The binder covers a mostly helical surface of a bacterial Cro/Cl family transcriptional regulator, where lysines and arginines lie beside small nonpolar side chains and a few acidic ones.

Target sequence: MKLNLKRIKAERIANGLTQADVAEALKITRSSYALRENGHTNWTIDNLTSFCKLIGLGPNEIGIFFLDNPFERSNKAG

Starting antibody Fv: VH: QVQLQQSGAELVKPGASVKISCKASGYTFDDEVMNWVKQRPGKGLEWIGQIFPEFDIINYNGKFKGKATLTADKSSSTAYMQFSSLTSEDSAVYFCARQDDGIFEAMDYWGQGTTLTVSS VL: DIQMTQTTSSLSASLGDRVSISCRASQDIGYDLNWYQQKPDGTVKLLIHYASTLQSGVPSRFSGSGFGTDYSLTITNLEQEDIATYFCQQGYRALYTFGAGTKLEIK

Backbone model:
Amino acid sequence: MKLNLKRIKAERIANGLTQADVAEALKITRSSYALRENGHTNWTIDNLTSFCKLIGLGPNEIGIFFLDNPFERSNKAG
Amino acid sequence: QVQLQQSGAELVKPGASVKISCKASGYTFDDEVMNWVKQRPGKGLEWIGQIFPEFDIINYNGKFKGKATLTADKSSSTAYMQFSSLTSEDSAVYFCARQDDGIFEAMDYWGQGTTLTVSS
Amino acid sequence: DIQMTQTTSSLSASLGDRVSISCRASQDIGYDLNWYQQKPDGTVKLLIHYASTLQSGVPSRFSGSGFGTDYSLTITNLEQEDIATYFCQQGYRALYTFGAGTKLEIK
């Protein structure tokens, strides 16, 4: 299971957040956040959980950030 | 080599609309945020907004909401900024500038600028 | 909104001089301060990001320093090509804001 870093970046931008905003919420440095967003450092579960909370997503919605998520989005029609 | 080529100067009347283009080359257009910046003489630089083309995600400076519309055409690697209901306050040079999130959202490449003159 | 202040609007210096251009933020922005150069023909390029990190291809006579609210851009051994206006910009909050610019002239 692989983390979709472009989706994370997209959700940050959609919520009007800078990398500094997210770093503050995750309680890491801005440099540490940038390394995670560009793939040089792995995200922890705590990082991802805090990010979801920041952008208003519940724990059951964390799957949208994984490339092989089995759930379809509610706005897609079959 | 990253290049941002903007459309040419515009001379328009108040109340008109204009669409400024910014054609990108030398990188994957969809993957990077494009910013738009206004420069008036003596007024400095103002950030208008940004677009992330991969997902069509747009953030505006609230001052420019309803005035500017940002779009992108991924197939032509071109960002657009459209103004409506132009006034003399909109006369300025407008830049597109690529954002590189690997260097902390700095604007690492800029277009040459497009001069917009709104004259009655 | 975070205001960026460059109190010196213009600066004259001689070839070979060392100059410093100041920038102050209205609140703590850490290292999230960028410097841009706008040449007389209007072209803009990024010189320094994250307060002190020099962009590739920028001469080493350019340097940046600062943290929190006070920042400076230093140019040593001034050359004719350094005639430009220099802007600081904060990347800390999404309403990105710029200083008014400092125009450097060589006498």
């Amino acid at each position: 299971m692989k983390l979709n870093l472009k989706r994370i970046k997209a959700e940050r931008i959609a919520n009007g957040l800078t990398q500094a905003d997210v770093a503050e919420a995750l309680k890491i440095t801005r440099s540490s956040y940038a390394l995670r967003e560009n793939g040089h450092t792995n995200w922890t579960i705590d990082n991802l959980t805090s990010f979801c909370k920041l952008i208003g997503l519940g724990p059951n919605e964390i799957g949208i950030f994984f490339l092989d998520n089995p759930f379809e989005r509610s706005n897609k029609a079959g | 080599q990253v290049q941002l080529q903007q459309s040419g100067a515009e001379l328009v009347k108040p109340g008109a609309s204009v669409k400024i283009s910014c054609k990108a080359s030398g990188y994957t257009f969809d993957d990077e945020v494009m910013n738009w910046v206004k420069q008036r003489p003596g007024k400095g630089l103002e950030w208008i907004g940004q677009i992330f083309p991969e997902f069509d995600i747009i953030n505006y400076n609230g001052k420019f909401k309803g005035k500017a519309t940002l779009t992108a055409d991924k197939s032509s690697s071109t960002a657009y900024m459209q103004f409506s209901s132009l006034t003399s306050e909109d006369s300025a040079v407008y830049f597109c500038a690529r954002q590189d999130d690997g260097i902390f959202e700095a604007m690492d490449y800029w277009g040459q600028g497009t001069t917009l003159t709104v004259s009655s | 909104d975070i205001q960026m202040t460059q109190t010196t609007s213009s600066l004259s210096a001689s070839l070979g001089d060392r100059v410093s251009i100041s920038c102050r933020a209205s609140q703590d922005i850490g290292y999230d301060l960028n410097w841009y150069q706008q040449k007389p023909d209007g072209t803009v390029k990024l010189l320094i990001h994250y307060a002190s990190t020099l962009q590739s291809g920028v001469p080493s006579r350019f340097s940046g320093s600062g943290f929190g609210t006070d920042y400076s851009l230093t140019i040593t051994n001034l050359e004719q090509e350094d005639i430009a206006t220099y802007f600081c910009q904060q990347g800390y909050r999404a309403l990105y804001t710029f200083g008014a610019g400092t125009k450097l002239e060589i006498k």

Numbering runs sequentially along each chain. Binder residues are marked VH or VL, and unmarked residues are the target's. All structures and binding outcomes here are computed, not measured. Each trial is compared with the parent sequence, the best design so far.

## Trial 1: VH 52 and 102

VH Phe52 rests against Lys9, Ala10 and Ile13, while VH Gly102 only grazes Asn38. What happens with VH Phe52→His and VH Gly102→Asp together?

Result: The modelled interaction gets weaker, and the complex cannot be placed reliably. Histidine may be too polar for this patch, but either edit could be responsible.

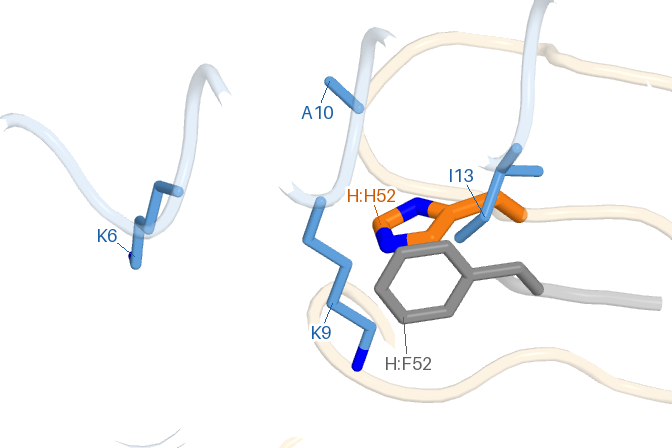
VH Phe52→His near Lys6, Lys9, Ala10 and Ile13, with the old side chain gray, the new one orange and target residues blue. Dashes in these pictures mark polar contacts in a single prediction; the text goes by what most predictions agree on, which may be fewer bonds.

## Trial 2: VH 104

VH Phe104 lies against Arg30, Ser31 and Ala34, and its backbone hydrogen-bonds to Arg30. How does VH Phe104→Tyr fare?

Result: Predicted binding is about the same, and the parent sequence stays. The tyrosine only brushes Arg30, but new contacts elsewhere, including VH Ile103 with Leu35, may compensate.

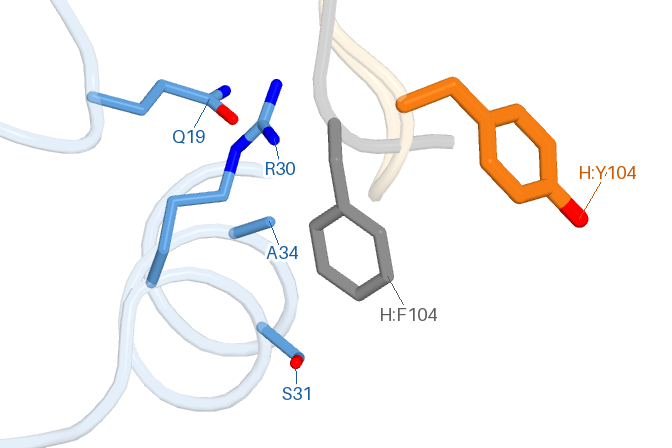
VH Phe104→Tyr near Gln19, Arg30, Ser31 and Ala34.

## Trial 3: VL 94

VL Ala94 makes glancing contact with Gly16 and Thr18. What does VL Ala94→Pro do?

Result: The design is far less likely to bind, by the model, which finds no dependable arrangement. Proline's rigid backbone may distort the CDR-L3 loop.

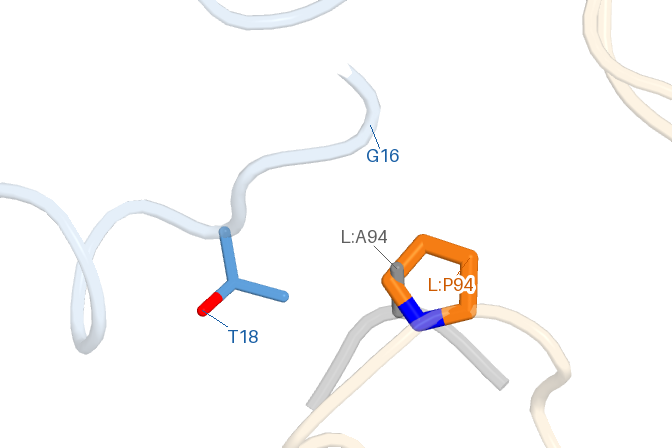
VL Ala94→Pro near Gly16 and Thr18.

## Trial 4: VL 94

Starting from the same light contact with Gly16 and Thr18, what about VL Ala94→Leu?

Result: This is a better predicted binder and becomes the parent sequence. Leucine settles against Gly16, probably because a longer side chain can reach the backbone that glycine leaves exposed. VL Tyr50 also gains contact with Arg30, while VL Arg93 loses its packing against Asp21.

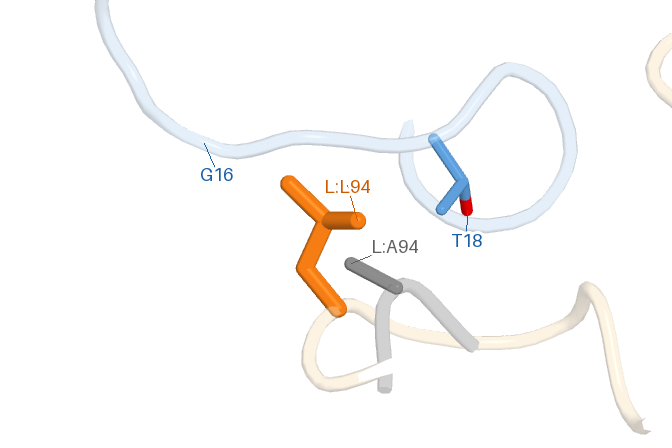
VL Ala94→Leu near Gly16 and Thr18.

## Trial 5: VH 52

VH Phe52 covers Lys9, Ala10 and Ile13. How does the interface respond to VH Phe52→Arg?

Result: The edit is expected to hurt badly, and no reliable complex emerges. Arginine would put positive charge beside Lys9 and, like histidine, probably suits this nonpolar patch less than phenylalanine does.

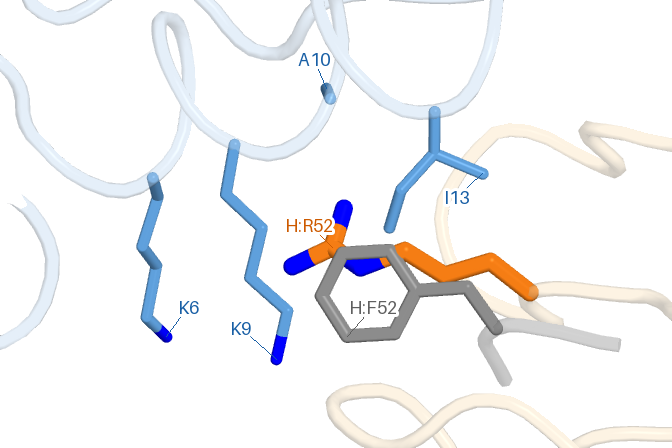
VH Phe52→Arg near Lys6, Lys9, Ala10 and Ile13.

## Trial 6: VL 32

VL Asp32 sits against Arg30 and forms a salt bridge with it. What follows from VL Asp32→Tyr?

Result: The variant is a poorer predicted binder. The ring touches Ala20 and Arg30, but the salt bridge is gone and VL Tyr50 loses contact with Arg30. Added packing apparently cannot replace the charge pairing.

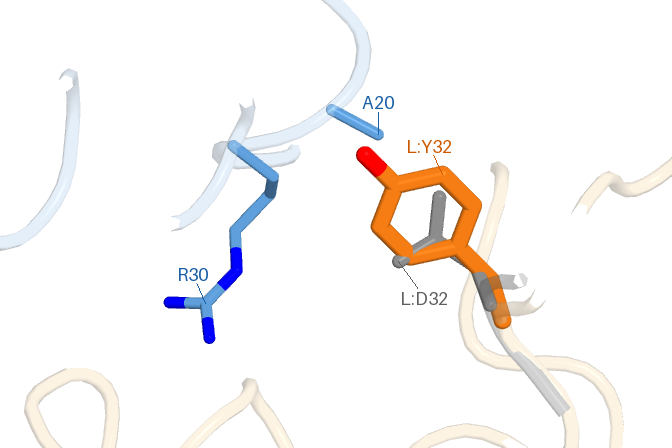
VL Asp32→Tyr near Ala20 and Arg30.

## Trial 7: VH 31 and 33

VH Asp31 forms a salt bridge with Lys6 and hydrogen-bonds through its backbone to Lys9, and VH Val33 touches Ile13. What do VH Asp31→Leu and VH Val33→Ala do together?

Result: The modelled interaction weakens. Leucine keeps the backbone bond and leans on Lys6 without pairing with its charge, while alanine falls short of Ile13. Either loss could explain the decline.

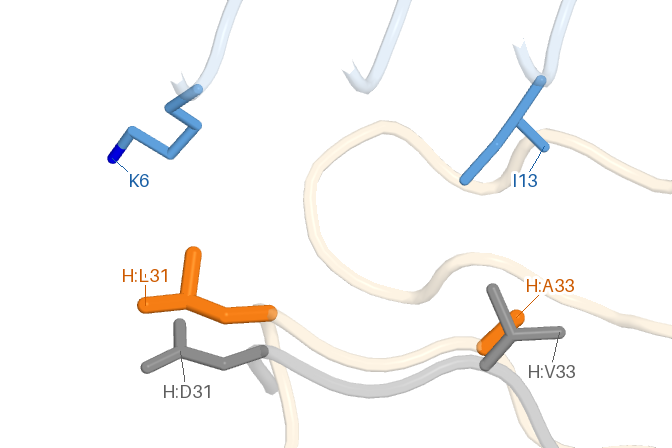
VH Asp31→Leu and VH Val33→Ala near Lys6 and Ile13.

## Trial 8: VH 55

In the current parent sequence, VH Phe55 contacts Ala10 and Phe71. Does VH Phe55→Tyr make a difference?

Result: The prediction hardly moves, so phenylalanine stays. Tyrosine keeps the same partners, suggesting that the ring does the work and the hydroxyl is merely tolerated.

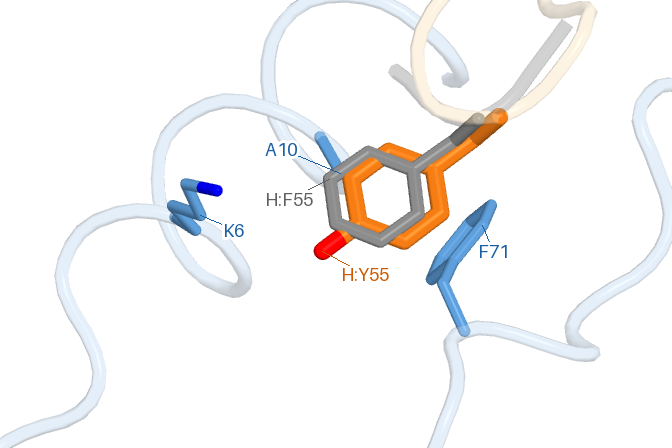
VH Phe55→Tyr near Lys6, Ala10 and Phe71.

## Trial 9: VL 30

VL Gly30 has no lasting contact with the target. What does VL Gly30→Ser change?

Result: The design is about as likely to bind, by the model, and the edit is not kept. Serine also stays clear of the target, which probably explains the indifference.

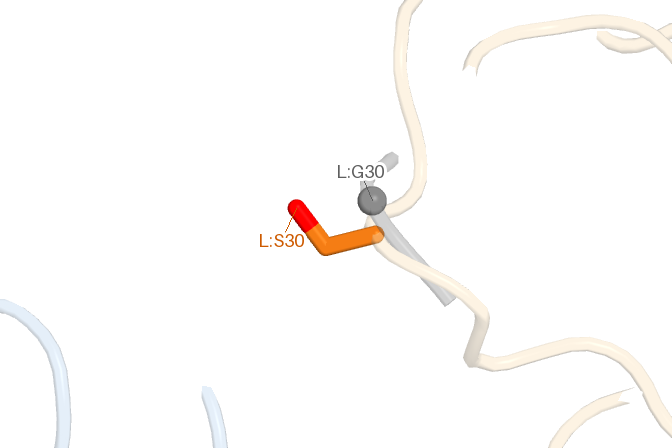
VL Gly30→Ser, with no target residue close enough to be drawn.

## Trial 10: VL 92

VL Tyr92 touches Ala20 and hydrogen-bonds to Glu24 and, through its backbone, to Thr18. What is the effect of VL Tyr92→Arg?

Result: The modelled interaction gets stronger, and the edit joins the parent sequence. Arginine keeps the Thr18 and Ala20 contacts and forms a salt bridge with Glu24, while contacts elsewhere slip, including VH Val33 with Ile13. The new charge suits this acidic edge, but replacing tyrosine's bulky ring could matter as much.

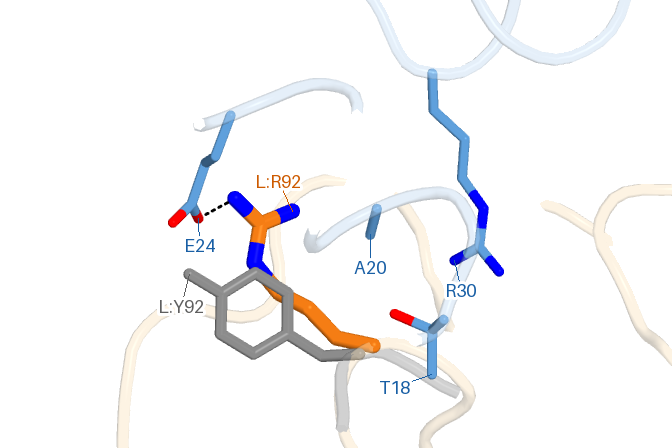
VL Tyr92→Arg near Thr18, Ala20, Glu24 and Arg30.

## Trial 11: VL 92 and 96

VL Arg92 engages Thr18, Ala20 and Glu24, and VL Tyr96 rests on Thr18. What comes of VL Arg92→Ala with VL Tyr96→Glu?

Result: This is a much poorer predicted binder. Alanine retains only the backbone bond to Thr18, glutamate makes no stable contact, and VH Phe104 loses its packing against Arg30 and Ser31. The disturbance seems to spread across both chains, though neither edit can be singled out.

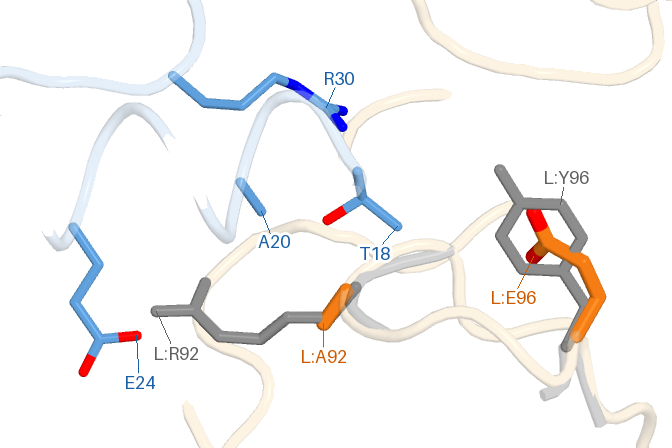
VL Arg92→Ala and VL Tyr96→Glu near Thr18, Ala20, Glu24 and Arg30.

## Trial 12: VH 102 and VL 91

VH Gly102 now has no consistent target contact, and the backbone of VL Gly91 hydrogen-bonds to Arg30. How do VH Gly102→His and VL Gly91→Asn fare together?

Result: The pair is expected to help, and both edits are carried forward. Histidine reaches Asn38, and asparagine adds a side-chain hydrogen bond to Arg30 while keeping the backbone one. VH Val33 regains Ile13, though VL Tyr96 leaves Thr18. Both new side chains plausibly fill unused space, but their contributions cannot be separated.

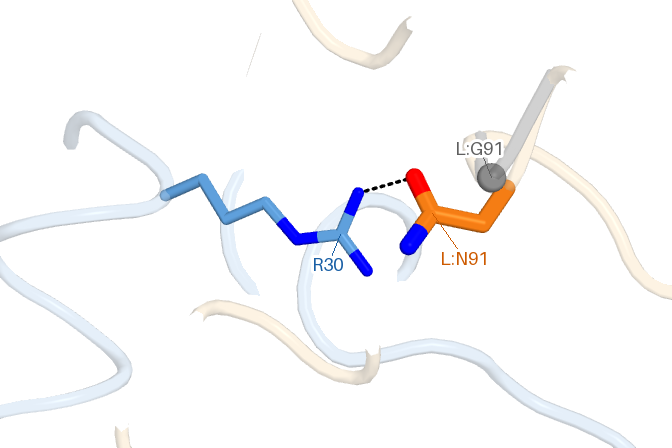
VL Gly91→Asn near Arg30.

## Trial 13: VL 32

VL Asp32 still lies against Arg30 and pairs with its charge. What happens with VL Asp32→Trp?

Result: The modelled interaction gets much weaker. Tryptophan touches Gln19, Ala20 and Arg30, but the salt bridge disappears. Arg30 also loses its bridge to VH Glu105 and its bonds to the backbones of VH Phe104 and VL Asn91. The large ring probably disrupts the polar network around it.

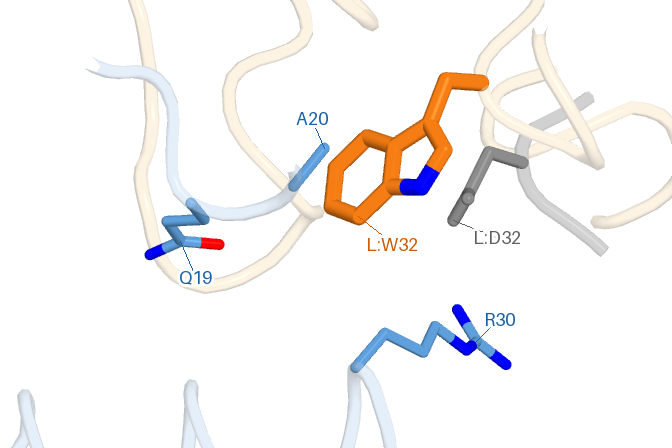
VL Asp32→Trp near Gln19, Ala20 and Arg30.

## Trial 14: VL 92

VL Arg92 has a backbone bond to Thr18 and a salt bridge with Glu24. How does VL Arg92→His compare?

Result: Predicted binding holds level, and arginine stays. Histidine keeps only the backbone bond, so the salt bridge seems dispensable and may not explain arginine's earlier advantage over tyrosine.

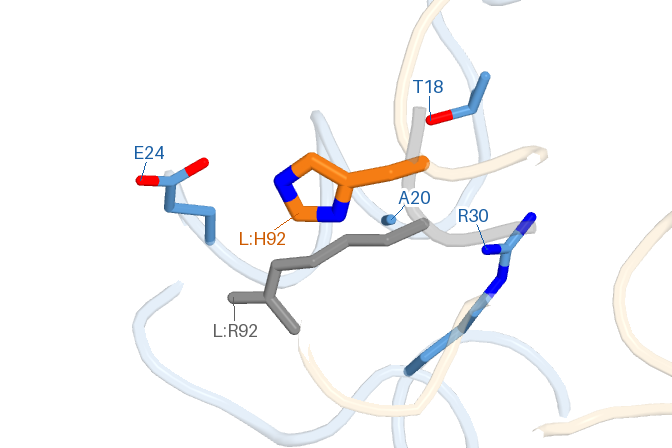
VL Arg92→His near Thr18, Ala20, Glu24 and Arg30.

## Trial 15: VL 94

VL Leu94 sits against Gly16. What does VL Leu94→Gln do?

Result: The variant is an equally good predicted binder, or nearly so, and leucine remains. Glutamine also reaches Gly16, and VL Tyr96 returns to Thr18. Length appears to matter more here than hydrophobicity.

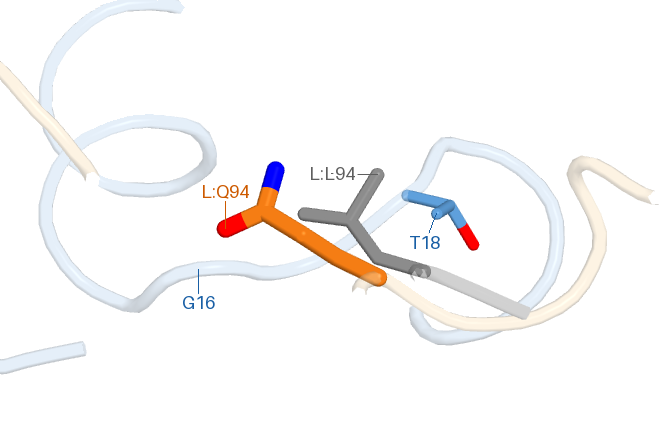
VL Leu94→Gln near Gly16 and Thr18.

## Trial 16: VH 32 and 54

VH Glu32 forms a salt bridge with Lys9, and VH Glu54 skims Lys6. What follows from VH Glu32→Tyr with VH Glu54→Asp?

Result: The modelled interaction is essentially unchanged, so neither edit is kept. Tyrosine loses hold of the target, while aspartate forms a salt bridge with Lys6. The loss and gain may offset each other.

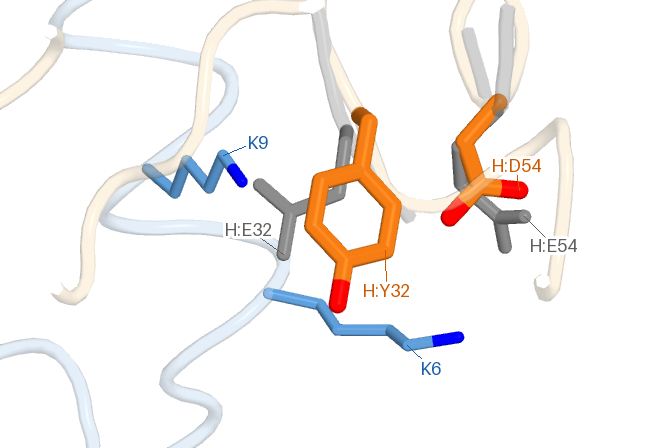
VH Glu32→Tyr and VH Glu54→Asp near Lys6 and Lys9.

## What the predictions favor

The best design comes from trial 12 and carries VH Gly102→His, VL Gly91→Asn, VL Tyr92→Arg and VL Ala94→Leu. It is a far better predicted binder than the start, with a confidently modelled interface.

Final sequence: VH: QVQLQQSGAELVKPGASVKISCKASGYTFDDEVMNWVKQRPGKGLEWIGQIFPEFDIINYNGKFKGKATLTADKSSSTAYMQFSSLTSEDSAVYFCARQDDHIFEAMDYWGQGTTLTVSS VL: DIQMTQTTSSLSASLGDRVSISCRASQDIGYDLNWYQQKPDGTVKLLIHYASTLQSGVPSRFSGSGFGTDYSLTITNLEQEDIATYFCQQNRRLLYTFGAGTKLEIK

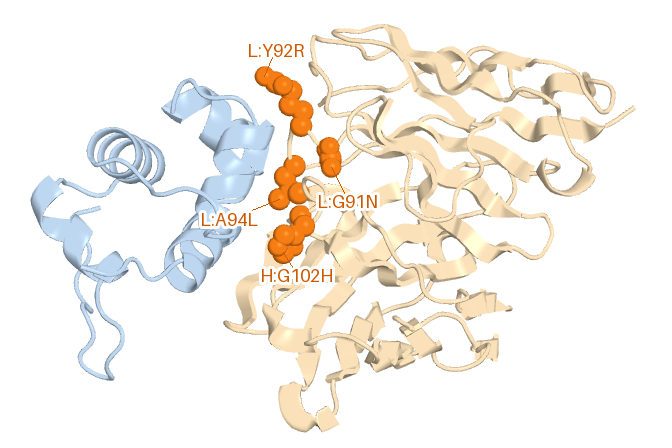
The whole final complex, with the target pale blue, the binder pale orange and side chains that differ from the start as orange spheres.

The predictions favor acidic partners for the target's basic residues: VL Asp32 and VH Glu105 at Arg30, and VH Asp31, VH Glu32 and VH Asp101 along Lys6, Lys9 and Arg12. Over Ala10 and Ile13 they favor nonpolar cover, with phenylalanine at VH 52, either phenylalanine or tyrosine at VH 55, and VH Val33 and VH Ile57 alongside. VH 104 likewise accepts either ring.

VL 94 does best with a side chain long enough to reach Gly16. Arginine or histidine suits VL 92, beside VL Arg93, which pairs with Asp21 and Glu24. VL Asn91 at Arg30 and VH His102 at Asn38 are favored as a pair.

The model disfavors aromatic rings at VL 32, arginine at VH 52 and proline at VL 94. It also disfavors the combinations of VL Ala92 with VL Glu96, VH Leu31 with VH Ala33, and VH His52 with VH Asp102.